# Side-chain edits in a nanobody against chorismate mutase

This site on chorismate mutase posed a mixed chemical problem. Nonpolar isoleucines and leucines lay among acidic and basic residues, so a binder had to cover greasy surface while accommodating charges of both signs.

Target sequence: MFTIRGATTINEDMKDEILNSVEELLSKIIEANNIDKEKIISIIFSATKDIKSVYPAEGARKMGITNASLMCLQEMEVENSLERCIRVMLLVNGDKNQTEVKNIYLRDSIILRPDILEGK

Starting nanobody sequence: QVQLVESGGGLVQPGGSLRLSCAASGFSFNSGTNYVLGWFRQAPGQGLEAVAAIAARQPATYYADSVKGRFTISRDNSKNTLYLQMNSLRAEDTAVYYCAAISYGSGSVDYSWEYWGQGTLVTVSS

A model of the two together, with the target as the first chain:
Amino acid sequence: MFTIRGATTINEDMKDEILNSVEELLSKIIEANNIDKEKIISIIFSATKDIKSVYPAEGARKMGITNASLMCLQEMEVENSLERCIRVMLLVNGDKNQTEVKNIYLRDSIILRPDILEGK
Amino acid sequence: QVQLVESGGGLVQPGGSLRLSCAASGFSFNSGTNYVLGWFRQAPGQGLEAVAAIAARQPATYYADSVKGRFTISRDNSKNTLYLQMNSLRAEDTAVYYCAAISYGSGSVDYSWEYWGQGTLVTVSS
């Protein structure tokens, strides 16, 4: 078993934007790691308190992730942290090492990736 | 046509301060497109080093360990301008400082910084 992390941000607290952003993020994660949707055991979502219009987990169901257990949590409030941010952690059944996993950060969430900001 | 223009570089003694500015045109920090804005530097004979970054429409910031507590990145979106306040300057801070911007359209995973200024020289010397 291995885990995959990711994050994205939205511009407005709107149902369609939240769901589309979750689908985008999960699609990029699945593509980058060559994941079989049926092998996803669980997805934990966190959303900042300014995201209220829909549970992000509905985006996963909408794109056909039907077997995974899904849970939505509220993100911790930290001073000067990202606003309008959705994070995910996938638990996947498979043999990939954690060092080989490609974590995906979209939109403003790239600020969470020091290696990208440092030109890597 | 996107342009980034740095100013505020110069000669300063160790322990001194400078404030760099980067005026942006050809896009707005308040646009629907998400931007991350950054300061990079290149010392003589060295590679390019990221110094600090800030999201254009978020409070979130990044600082390199070498500048934490001494440098402060900020922006004024009404002036479309990025700033770097540099305090407690050291000789090793001597470099050409570049303003840069990266934008994110829908679904992009290309993290190459798209727009660059021409640079402003900061020299920290007695």

All structures and binding changes were predicted by computation, and none was measured. Numbering ran sequentially along each chain, without an antibody scheme. Each step edited the baseline, the best binder up to that point.

## A to L at position 55

Binder A55, in CDR2, rested against target D108. Carrying leucine there, the binder was predicted to attach more firmly, and this variant became the baseline. L55 kept that contact and also reached target I111, so the longer side chain probably covered nonpolar surface that alanine could not. Other contacts shifted too, with binder F40 and A50 meeting target L117.

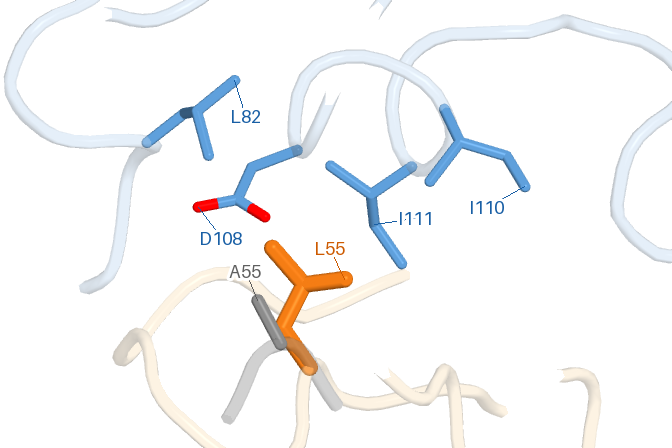
A to L at position 55, with the old side chain gray, the new one orange, and target L82, D108, I110 and I111 blue. Here and below, any dashes link polar atoms that lie close in one sampled model; the text counts only contacts that most of the models share.

## Q to R at position 58

Binder Q58, in CDR2, lay against target L82 and E83 and hydrogen-bonded to D108 and the E83 backbone. The predicted effect of arginine was weaker binding, and the edit was dropped. R58 formed a salt bridge with target D108, but left L82 and came close to R84. Lost packing and repulsion between positive charges may have outweighed the new pairing.

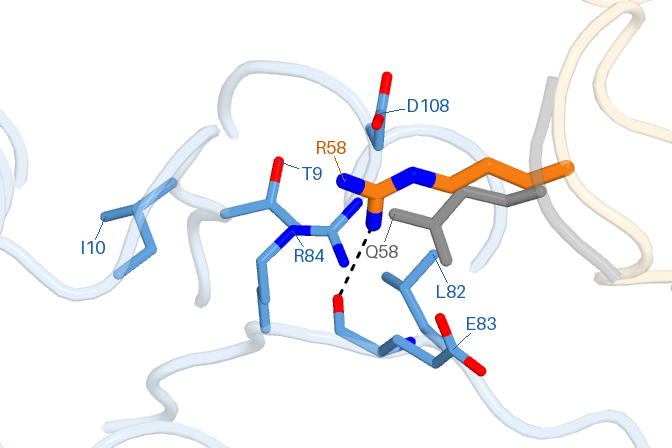
Q to R at position 58, with target L82, E83, R84 and D108.

## S to E at position 106

Binder S106, in CDR3, touched target R107. With glutamate in place, modelled binding was maintained, and the baseline stood. E106 added a salt bridge to that arginine, perhaps gaining no more than it cost to draw both charges away from water.

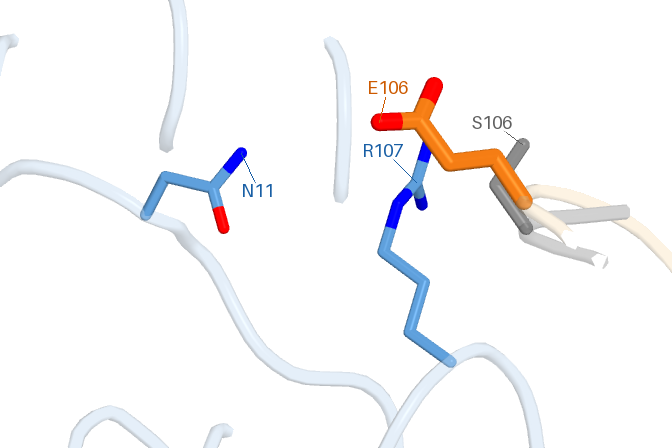
S to E at position 106, with target N11 and R107.

## S to W at position 106

The same serine beside target R107 was next replaced with tryptophan. This produced essentially unaltered binding in the prediction, so serine stayed. W106 lay against target N11 as well as R107, but added bulk seemed to matter as little here as added charge.

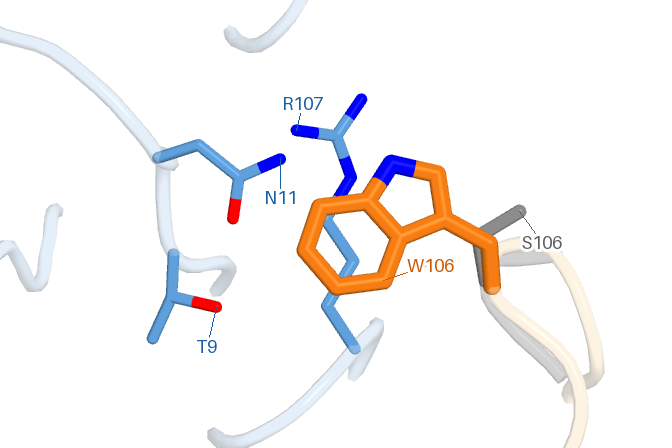
S to W at position 106, with target T9, N11 and R107.

## V to L at position 36

Binder V36, in CDR1, contacted target I110. On the change to leucine, computed binding improved over the baseline, and the edit was carried forward. L36 contacted target I111 instead, while binder Q58 gained packing against target D108 and binder F40 left target L117. The longer reach of leucine plausibly fitted the nonpolar face of this helix better.

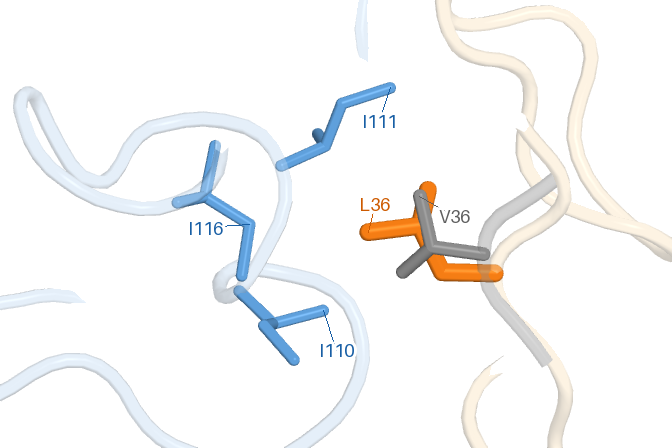
V to L at position 36, with target I110, I111 and I116.

## S to D at position 112

Binder S112, in CDR3, had no lasting contact with the target. Carrying aspartate, the binder was expected to attach about as firmly, and the edit was set aside. D112 also found no stable partner, which probably explained the neutral result.

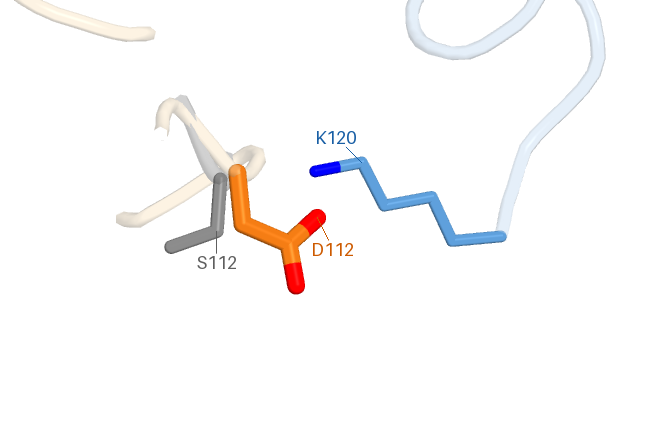
S to D at position 112, with target K120.

## G to L at position 107

The backbone of binder G107, in CDR3, hydrogen-bonded to target K28. The computed effect of leucine was neither stronger nor weaker binding, so glycine remained. L107 gave up that bond and leaned on target E24, while binder Q58 lost its packing against target D108. These changes may have roughly cancelled.

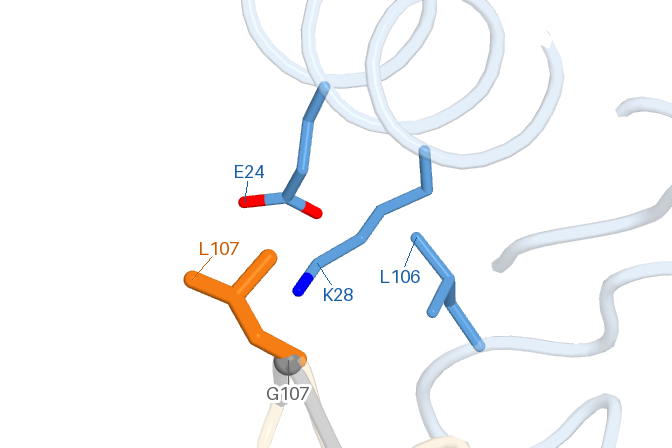
G to L at position 107, with target E24, K28 and L106.

## Y to F at position 104

Binder Y104, in CDR3, sat against target R107, D108 and I110 and hydrogen-bonded to D108. With phenylalanine substituted, predicted binding was reduced, and the baseline was unchanged. F104 touched the same residues but lacked the hydroxyl, making the lost hydrogen bond the likely cause.

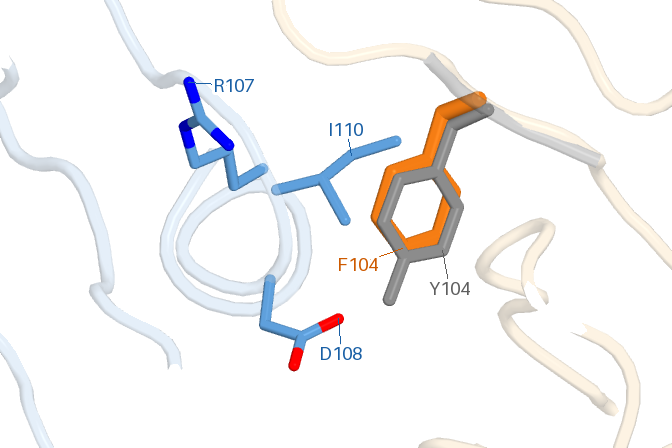
Y to F at position 104, with target R107, D108 and I110.

## Y to T at position 104

The same tyrosine, bonded to target D108 and flanked by R107 and I110, was then replaced with threonine. This produced tighter modelled binding and a new baseline. T104 preserved both the packing and the hydrogen bond. Binder N34 also regained a hydrogen bond to target D108, and binder L48 met target G119, although binder V109 lost its backbone bond to target R113. A smaller hydroxyl-bearing residue may have let neighbouring side chains gather around the aspartate.

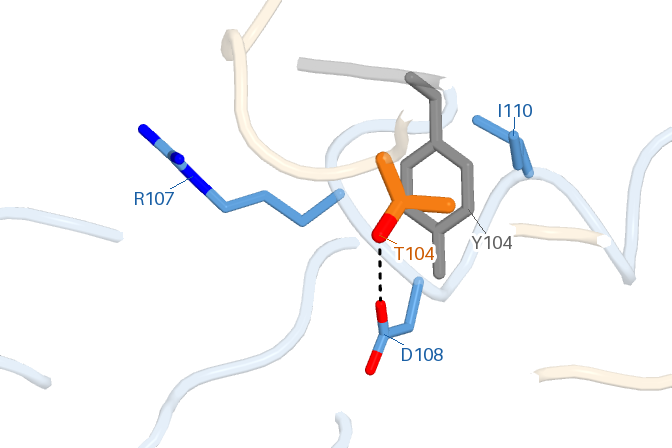
Y to T at position 104, with target R107, D108 and I110.

## Y to W at position 62

Binder Y62, in CDR2, rested on target L117. With tryptophan, predicted binding held steady against the baseline, and tyrosine was retained. W62 touched the same leucine, so the larger ring apparently added little. Binder F40, L48 and W113 lost contact with target G119 at no evident cost.

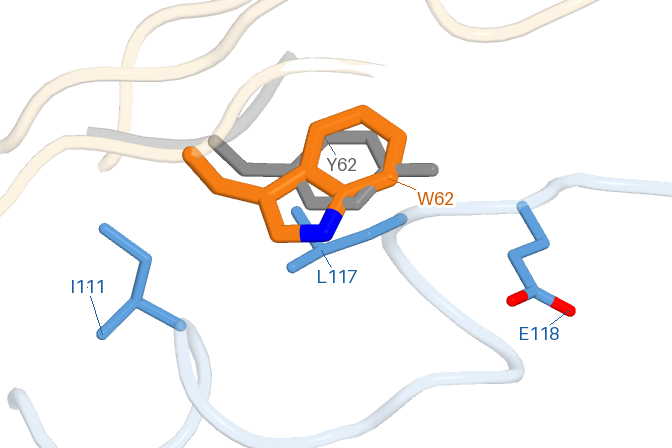
Y to W at position 62, with target I111, L117 and E118.

## S to Q at position 31

Binder S31, in CDR1, made no persistent target contact. Carrying glutamine, the binder was predicted to attach with similar firmness, and the edit was not kept. Q31 likewise engaged nothing consistently, suggesting that this position lay outside the interface.

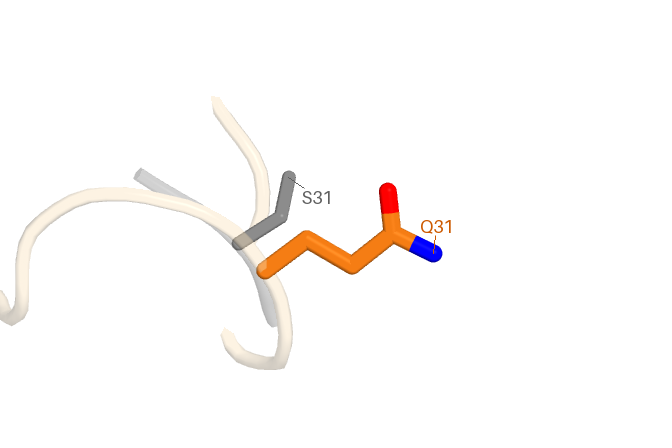
S to Q at position 31, with no target residue near enough to be drawn.

## G to Y at position 32

Binder G32, also in CDR1, lacked a steady partner on the target. The expected effect of tyrosine was no real change in binding, so the baseline stood. Y32 touched and hydrogen-bonded to target N11, but binder W113 lost its backbone bond to target K120, and contacts with target R113 rearranged. A gain in one place may have been offset in another.

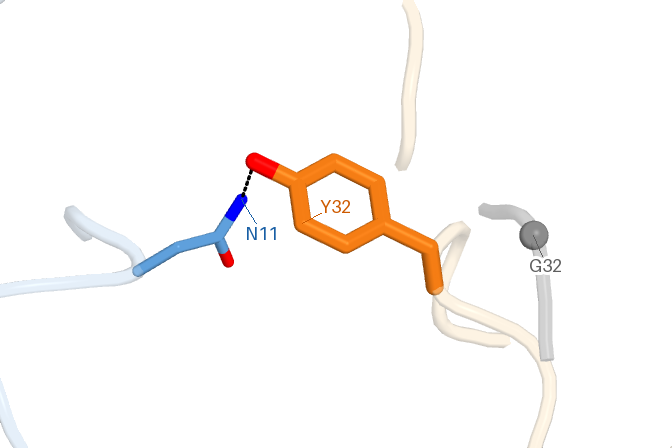
G to Y at position 32, with target N11.

## S to T at position 108

Binder S108, in CDR3, only grazed target Y105 and L106. With threonine in place, computed binding was maintained, and serine stayed. T108 merely brushed target L106, so its extra methyl group probably had little to cover.

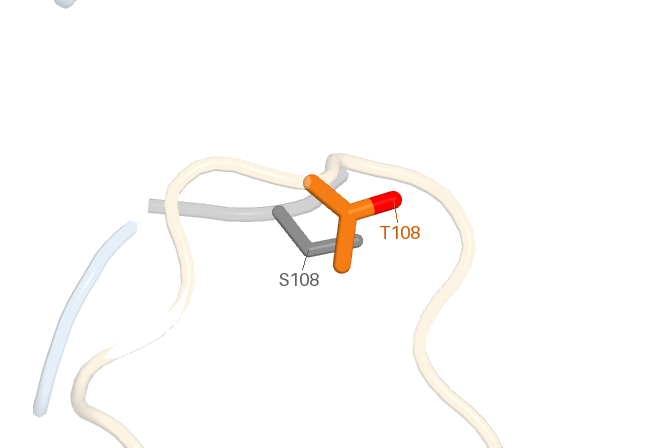
S to T at position 108, with no target residue near enough to be drawn.

## G to A at position 107

In this baseline, binder G107 made only glancing contact with target E24, K28, L106 and R107. Alanine produced essentially unaltered binding in the model and was not adopted. A107 skimmed the same residues. Together with the leucine result, this suggested a tolerant position at the rim.

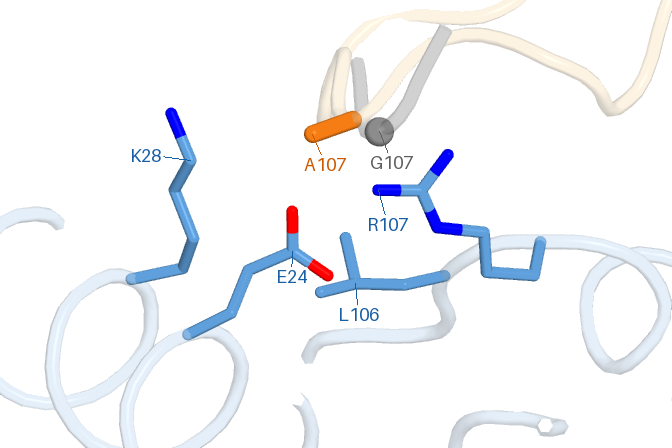
G to A at position 107, with target E24, K28, L106 and R107.

## Q to R at position 58, with L36 and T104 present

Binder Q58 now lay against target L82, E83 and D108, still hydrogen-bonding to D108 and the E83 backbone. With arginine, predicted binding deteriorated sharply against the baseline, and glutamine was kept. R58 formed a salt bridge with target D108 and reached T9 and the I10 backbone, but again left L82 and approached R84. Binder P59 and A60 also lost contact with target N80 and I111, respectively. Charge repulsion and disturbed CDR2 packing probably both contributed.

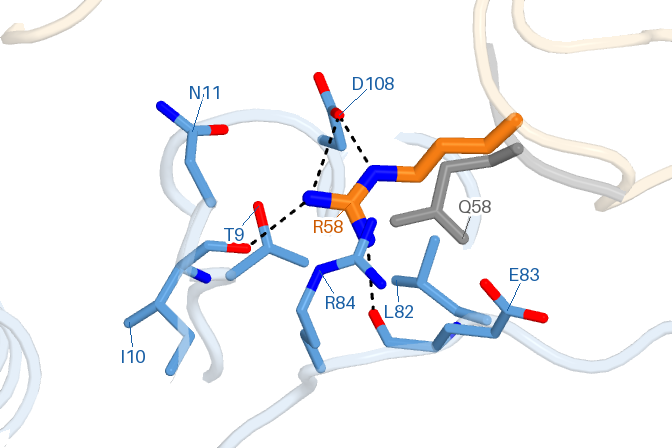
Q to R at position 58, with target T9, I10, L82, E83, R84 and D108.

## The resulting design and the preferences of the site

The best design combined A to L at position 55, V to L at position 36 and Y to T at position 104. Its predicted binding was far better than that of the starting nanobody, although confidence in the modelled interface was only moderate.

Final nanobody sequence: QVQLVESGGGLVQPGGSLRLSCAASGFSFNSGTNYLLGWFRQAPGQGLEAVAAILARQPATYYADSVKGRFTISRDNSKNTLYLQMNSLRAEDTAVYYCAAISTGSGSVDYSWEYWGQGTLVTVSS

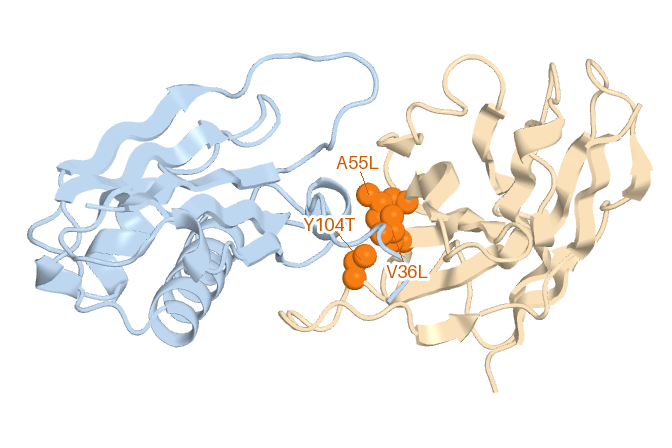
The whole final complex, with the target pale blue, the binder pale orange and the side chains that differ from the start as orange spheres.

The predictions favored a binder built around the target helix bearing D108, I110 and I111. Leucines at binder positions 36 and 55 covered the isoleucines, while the neutral polar binder residues N34, Q58 and T104 hydrogen-bonded to the aspartate. Position 104 did best with a small side chain bearing a hydroxyl, and position 58 with glutamine, which also lay against target L82 and E83.

The edits to avoid were phenylalanine at binder position 104, which removed the hydrogen bond, and arginine at position 58, which placed a positive charge near target R84. The added bulk or charge tried at binder positions 31, 32, 62, 106, 107, 108 and 112 brought no predicted advantage, even where it created new contacts.